# Designing a nanobody against a Flavobacteriales DUF4924 protein

The target is a DUF4924 domain-containing protein from Flavobacteriales.

Target sequence: MSTTAATKKLTHIVEYVLYVWQMEDVVRATQFSAETIRAMFQGQETPDLDWLLALSEKMKVEHLEEKGHVSDVLEVQTELALLHDLLTGPMEDEVYVSSFETAQPVLREFEENKMSTGLRHPTETMLTALYGWLVLKMKKEEVSLETQAALQPIREMANSLARGHVKVYQGK

Starting nanobody, numbered sequentially along the chain: QLQLVESGGGLVQAGGSMRLSCAASGTFDDYWVGWHRQAPGKQRELVAKILLDTTVYDDSVKGRFTISRDNTKNTVYLQMNSLKVEDTAVYYCAAREIFLLFEFYWGQGTQVTVSS

Predicted starting complex, target first:
């Protein structure tokens, strides 16, 4: 049986990244306790339990107790940045370029409001904005219709990027 | 609140075909929409799902089932061919907004029974 992470990696690479980010924060919330992680699965042994326990161990090995991302997902984040540059540059993929151009004002607003300490690649800003929205939804906080509408271009950019990833990296 | 209504289930002989429909109350461009099934005594499992042009199938149905969508009708279809007795289950239409992990919208379910 496949894990949720493996399935998402094959079907939508941006969902995969956000899933791993969420699971990293879940592991931090358990304080890296294998007992607490197993309790989340109510004593059932599943591939997702094994994967989450392995994630916890990898985060400890990589010294990610407070913040940061495991090397596996960082490699994918790098791939996304390179893919974006490929789609907007040499390939001039019209669908992706159009979705990115539509998202740029919102991405720019996110960068200006966050007081960034350095230049971030547009795909990094995209991931950060989507994760912030996801965190609000996980906490069951209300997200206004205005905020959801403002994020729509970023969600469309992410969908287009994920389709580009399949096209380029899976030979489709 | 996205609402989903299934139709098309029933009784069919092994080797036959059936088409399920799932009508959504609104647009679903930002949703994975698809079909899960639950056989007696088993857990509910994914059969197929679609997001825009991207399709995903369980290995047990690849080559026999086809998921498709009609955006003008806000409807998703599951064409089931070469049906086997093992395909007997309650089939549920389900939708999950992209990037959300735990918020599914479910239809009421439709019984599919494959007789030998």
């Amino acid at each position: 049986m496949s894990t949720t992470a493996a399935t998402k990696k094959l079907t939508h690479i941006v969902e995969y990244v956000l899933y791993v980010w969420q699971m990293e924060d879940v592991v931090r919330a358990t304080q890296f306790s294998a007992e607490t992680i197993r309790a989340m699965f109510q004593g059932q042994e599943t591939p997702d339990l094994d994967w989450l326990l392995a994630l916890s161990e990898k985060m400890k090995v990589e010294h990610l107790e407070e913040k940061g991302h495991v090397s596996d997902v960082l490699e994918v984040q790098t791939e996304l940045a390179l893919l974006h540059d490929l789609l907007t540059g040499p390939m001039e993929d019209e669908v992706y370029v159009s979705s990115f151009e539509t998202a740029q004002p919102v991405l720019r607003e996110f960068e200006e409001n966050k007081m960034s300490t350095g230049l971030r690649h547009p795909t990094e800003t995209m991931l950060t904005a989507l994760y912030g929205w996801l965190v609000l939804k996980m906490k069951k906080e209300e997200v206004s219709l205005e905020t959801q509408a403002a994020l729509q271009p970023i969600r469309e950019m992410a969908n287009s990027l994920a389709r580009g990833h399949v096209k380029v990296y899976q030979g489709k | 609140q996205l609402q989903l209504v299934e139709s098309g289930g029933g009784l069919v002989q092994a080797g036959g075909s059936m088409r399920l429909s799932c009508a959504a109350s609104g647009t679903f461009d930002d949703y994975w929409v698809g079909w899960h099934r639950q056989a007696p005594g088993k857990q509910r499992e994914l059969v197929a799902k679609i997001l825009l042009d991207t399709t995903v199938y369980d290995d047990s149905v690849k080559g026999r089932f086809t998921i498709s969508r009609d955006n003008t009708k806000n409807t998703v279809y599951l064409q089931m061919n070469s049906l086997k007795v093992e395909d007997t289950a309650v089939y549920y239409c389900a939708a999950r907004e992209i990037f959300l992990l735990f918020e599914f919208y479910w239809g009421q379910g439709t019984q599919v029974t494959v007789s030998s």

Every structure and binding outcome here comes from computation, and none has been measured.

## Contacts across the three binding loops

The first mutant changes the nanobody's Asp30 to Lys and Leu100 to Val, and it is predicted to bind worse than the starting design. Asp30, in the CDR1 loop, makes a salt bridge with target Arg155 and a hydrogen bond to target Gln152. Leu100, in CDR3, rests against the target's Trp133 and Lys137. The mutant has no reliable modelled pose. Lysine may repel the arginine and valine may fall short of its partners, but the two effects cannot be separated.

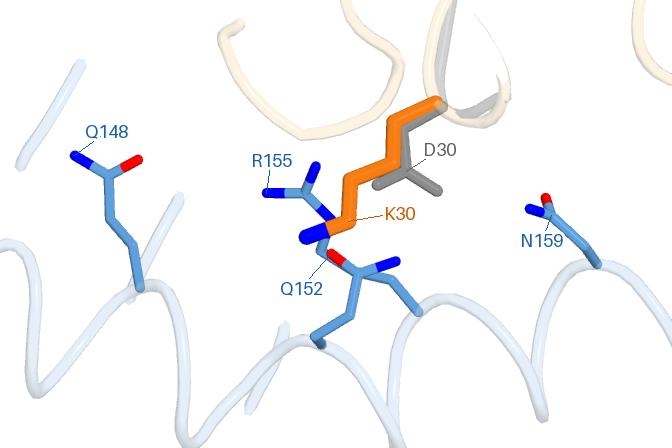
Asp30 to Lys, overlaid on the earlier pose, with the old side chain gray, the new one orange and target Gln152, Arg155 and Asn159 blue. These views use one predicted model apiece and draw its polar contacts as dashes; some don't hold up in repeat predictions, and the text doesn't count them.

For Asp30 to Ser with Leu52 to Trp, the predicted effect is also negative. Serine gives up the charge that pairs with target Arg155, while tryptophan puts a much larger group where CDR2's Leu52 meets target Asn159. Either could explain why the nanobody can no longer be placed with confidence.

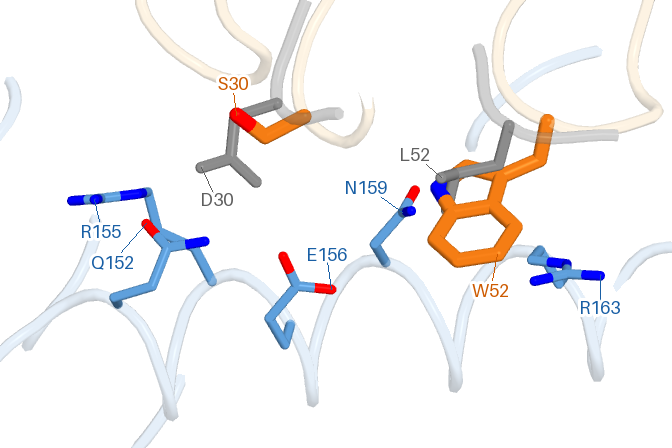
Asp30 to Ser and Leu52 to Trp, near target Gln152, Arg155, Asn159 and Arg163.

Changing Trp32 to Leu and Asp53 to Ala gives a mutant predicted to bind worse. In CDR1, Trp32 lies against target Thr11 and donates a hydrogen bond to target Glu15, while CDR2's Asp53 forms a salt bridge with target Arg163. The new pose is uncertain, but neither replacement side chain can make these polar bonds, which is a likely cost.

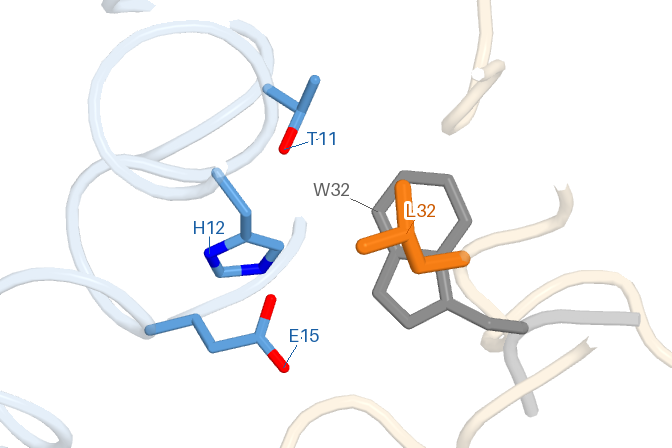
Trp32 to Leu, beside target Thr11, His12 and Glu15.

## CDR3 and the target helices

Leu101 to Tyr leaves predicted binding about the same. Both side chains touch the target's Tyr19 and Gln22, and tyrosine adds a hydrogen bond to that glutamine. The extra bond brings no clear benefit, perhaps because it only replaces bonds to water. The starting design remains the running best.

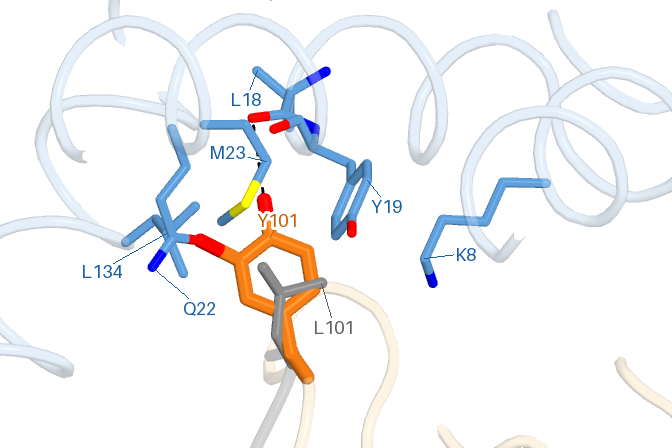
Leu101 to Tyr, with target Leu18, Tyr19 and Gln22 nearby.

Together, Arg96 to Tyr and Glu97 to Thr have a negative predicted effect. Arg96 forms a salt bridge with target Glu15, while Glu97 forms one with target Arg155 and leans on target Trp133. The mutant yields no dependable pose. Tyrosine would relieve a possible repulsion between Arg96 and target Lys8, but losing both charge pairs probably outweighs that.

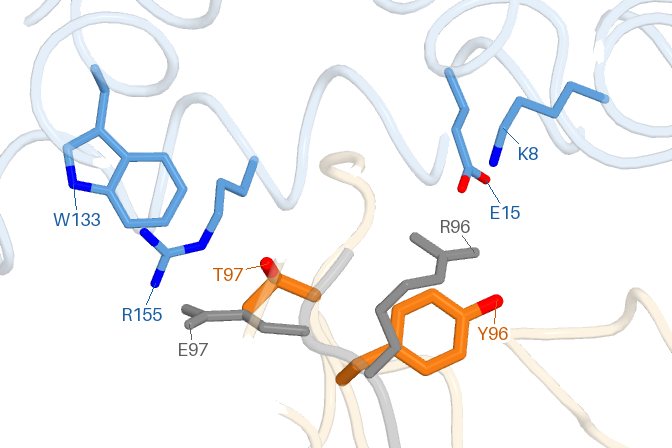
Arg96 to Tyr and Glu97 to Thr, shown with target Lys8, Glu15, Trp133 and Arg155.

With Ile98 to Pro, the nanobody is predicted to bind far better, and this mutant becomes the running best. Isoleucine touches the target's His12 and Glu15, whereas proline keeps only the Glu15 contact. The gains appear elsewhere: the nanobody's Trp32, Leu51 and Leu52 now reach target His12, Asn159 and Ser160, respectively, although its Leu101 leaves target Gln22. Proline's ring restricts the backbone, so it may hold CDR3 in a shape that seats the other loops more closely.

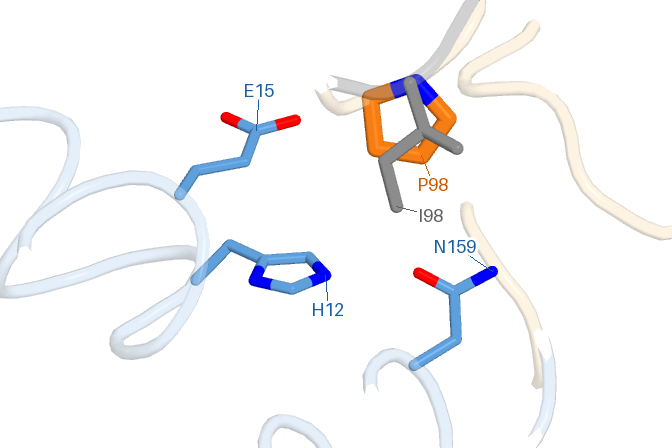
Ile98 to Pro, next to target His12, Glu15 and Asn159.

## The surface around target Trp133, Arg155 and Arg163

Adding Asp30 to Glu and Leu100 to Ser has a positive predicted effect, and both substitutions are carried forward. In the Pro98 design, Asp30 hydrogen-bonds to target Gln152 but lacks its earlier salt bridge. The longer glutamate reaches target Arg155 and gains a backbone hydrogen bond with target Asn159, though it still sits near the target's like-charged Glu156. Meanwhile, the nanobody's Glu97 loses its own bridge to that arginine, and Ser100 gives up leucine's contacts with target Trp133 and Lys137. Glutamate looks the likelier source of the gain, but it is not tested alone.

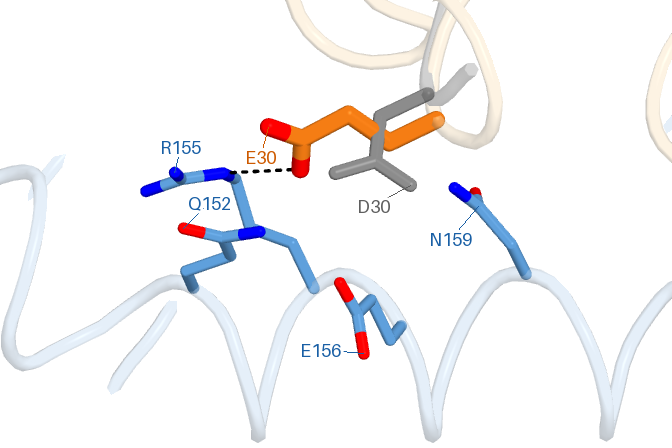
Asp30 to Glu, among target Gln152, Arg155, Glu156 and Asn159.

Phe99 to Tyr is predicted to bind far worse than the running best. This CDR3 phenylalanine sits in a largely hydrophobic pocket whose lining includes the target's Val14, Leu18, Leu130, Trp133, Leu134 and Ala158. Tyrosine adds only a hydroxyl, yet no convincing pose remains. The pocket may lack either the room or a hydrogen-bonding partner for it.

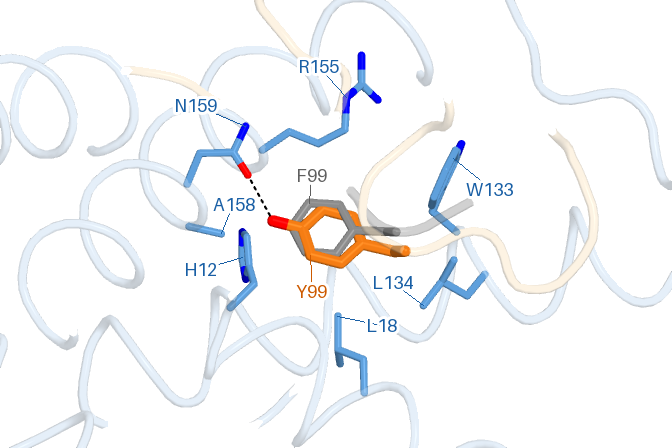
Phe99 to Tyr, with target Leu18, Trp133, Leu134 and Ala158.

The next mutant combines Thr54 to Val with Ser100 to Leu. It is predicted to bind better and takes over as the running best. In CDR2, Thr54 only grazes the target, while the similarly sized but nonpolar valine settles against target Arg163 and Val166. Ser100 has no lasting contact, and the restored leucine covers the target's Trp133, Leu134 and Lys137. The nanobody's Glu97 also regains contact with target Trp133. Both substitutions plausibly help by burying nonpolar surface, which includes the hydrocarbon stems of arginine and lysine.

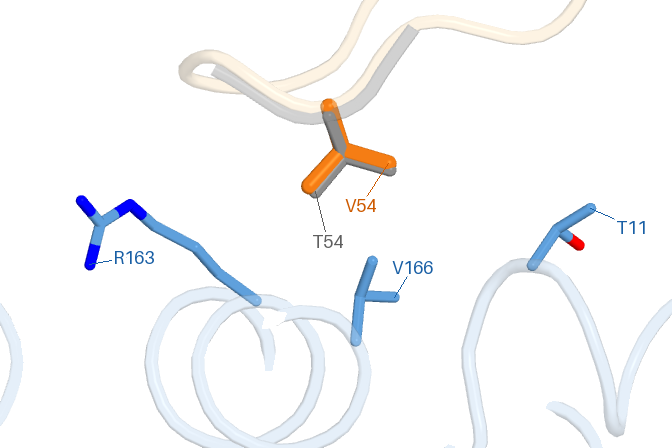
Thr54 to Val, facing target Thr11, Arg163 and Val166.

## The hydrophobic pocket and its rim

When Phe99 to Leu is paired with Leu100 to Phe, the predicted effect is strongly negative. Leu99 still touches target Val14, Glu15 and Leu130 but misses the rest of the pocket, including Leu18 and Trp133. Phe100 keeps target Trp133 and Lys137 and trades Leu134 for Arg155, while the nanobody's Glu30 loses its salt bridge to that arginine. An underfilled pocket is a likely cause, though the bulkier ring at position 100 may contribute.

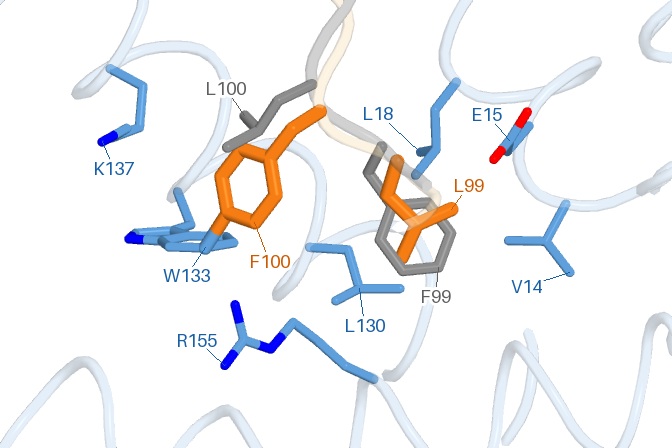
Phe99 to Leu and Leu100 to Phe, among target Val14, Leu130, Trp133, Lys137 and Arg155.

Phe99 to Asp, on its own, is predicted to bind far worse. No trustworthy pose emerges, but aspartate is too short to replace the ring's contacts, and burying its charge among the target's leucines should be costly.

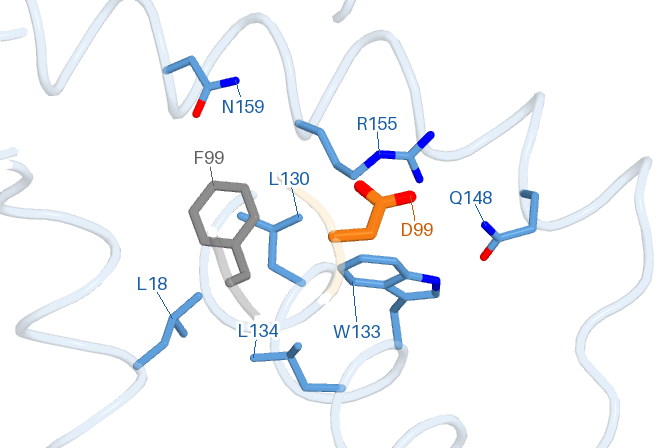
Phe99 to Asp, overlaid on the earlier pose with target Leu18, Leu130, Trp133 and Arg155.

For Phe99 to Glu, the predicted effect is again large and negative, and the pose is unresolved. Glutamate reaches one carbon further than aspartate, but any attraction to target Arg155 apparently cannot make up for the lost hydrophobic packing.

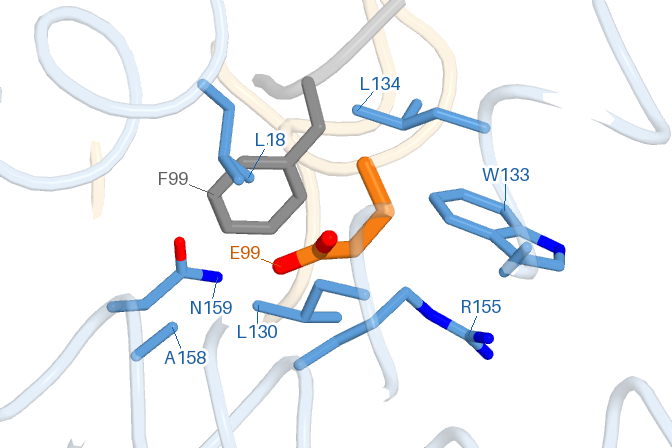
Phe99 to Glu, overlaid on the earlier pose beside target Leu130, Trp133, Leu134 and Arg155.

Changing Leu101 to Pro gives a mutant predicted to bind better, and the substitution is kept. Leucine rests on target Tyr19, whereas proline merely brushes target Leu134. Its neighbour in CDR3, Phe102, now lies against the target's Leu134 and Lys137. The nanobody's Glu30 also exchanges its salt bridge with target Arg155 for another hydrogen bond to target Asn159. As at position 98, the benefit seems to come from loop shape more than from proline's own contacts.

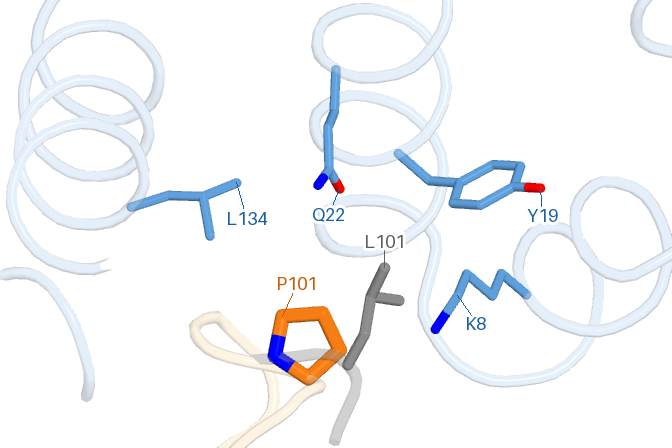
Leu101 to Pro, shown with target Tyr19, Gln22 and Leu134.

Pro98 to Val has a negative predicted effect. Valine touches target His12 as well as Glu15, just as isoleucine does. However, the nanobody's Glu30 loses its backbone hydrogen bond with target Asn159, and its Leu52 parts from target Ser160. This supports the idea that proline here helps position the rest of the interface.

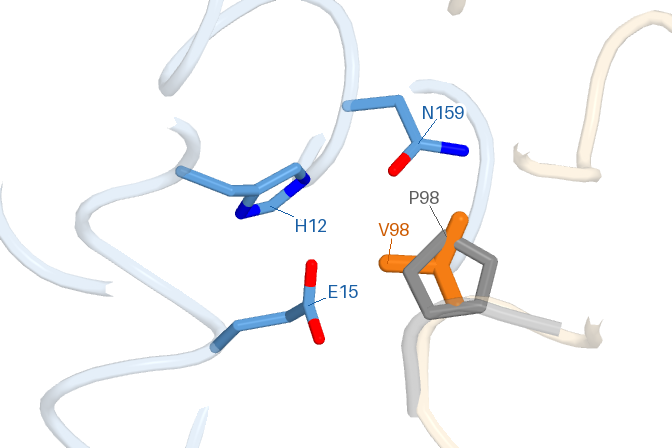
Pro98 to Val, near target His12, Glu15 and Asn159.

With Phe99 to Ser, the nanobody is predicted to bind far worse, so the running best stands. The mutant cannot be placed reliably, but a small polar side chain would probably leave empty much of the space the ring fills between target Val14, Leu18, Leu130 and Trp133.

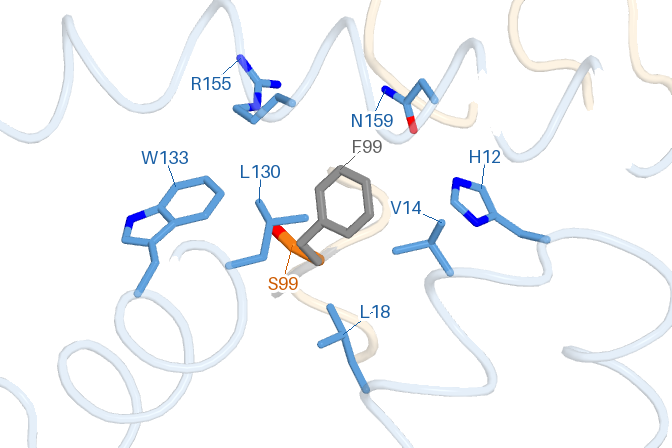
Phe99 to Ser, overlaid on the earlier pose among target Val14, Leu18, Leu130 and Trp133.

## The whole interface

The best design overall carries Asp30 to Glu, Thr54 to Val, Ile98 to Pro and Leu101 to Pro, and it is predicted to bind far better than the starting nanobody.

Final sequence: QLQLVESGGGLVQAGGSMRLSCAASGTFDEYWVGWHRQAPGKQRELVAKILLDVTVYDDSVKGRFTISRDNTKNTVYLQMNSLKVEDTAVYYCAAREPFLPFEFYWGQGTQVTVSS

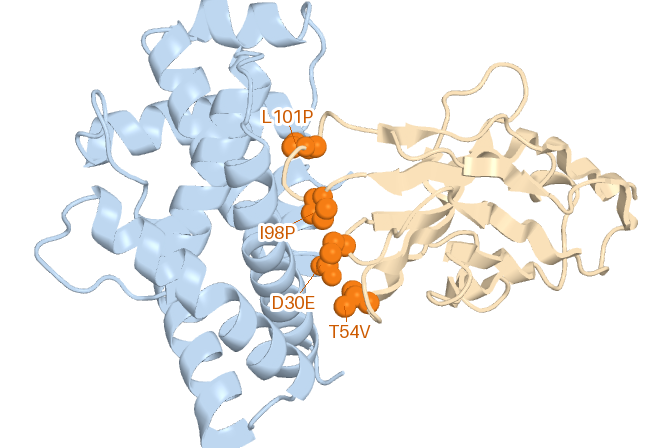
The final complex, with the target pale blue, the nanobody pale orange and the side chains that differ from the start as orange spheres.

Above all, the predictions favor phenylalanine at nanobody position 99, filling the target's hydrophobic pocket. They also favor prolines at 98 and 101, probably to shape CDR3, with the larger gain at 98. Alongside these, the nanobody's Leu100 and Phe102 cover the target patch formed by Trp133, Leu134, Lys137 and Met138, and its small, nonpolar Val54 meets target Arg163 and Val166.

Around this core, the modelled interface relies on complementary polar groups. The nanobody's Trp32 and Arg96 bond to target Glu15, and its acidic Asp53, Glu97 and Glu103 pair with target Arg163, Arg155 and Lys137, respectively. Its Glu30 hydrogen-bonds to target Asn159. Support for these positions, and for 54, 100 and 102, comes from paired substitutions or contacts alone, so their individual importance is less certain.

The predictions argue against a polar or charged side chain at 99, even one as close to phenylalanine as tyrosine. They also disfavor isoleucine or valine at 98 and combinations that strip away the surrounding charged side chains. They reward substitutions that improve the fit of the whole interface, even when the new residue itself touches less of the target.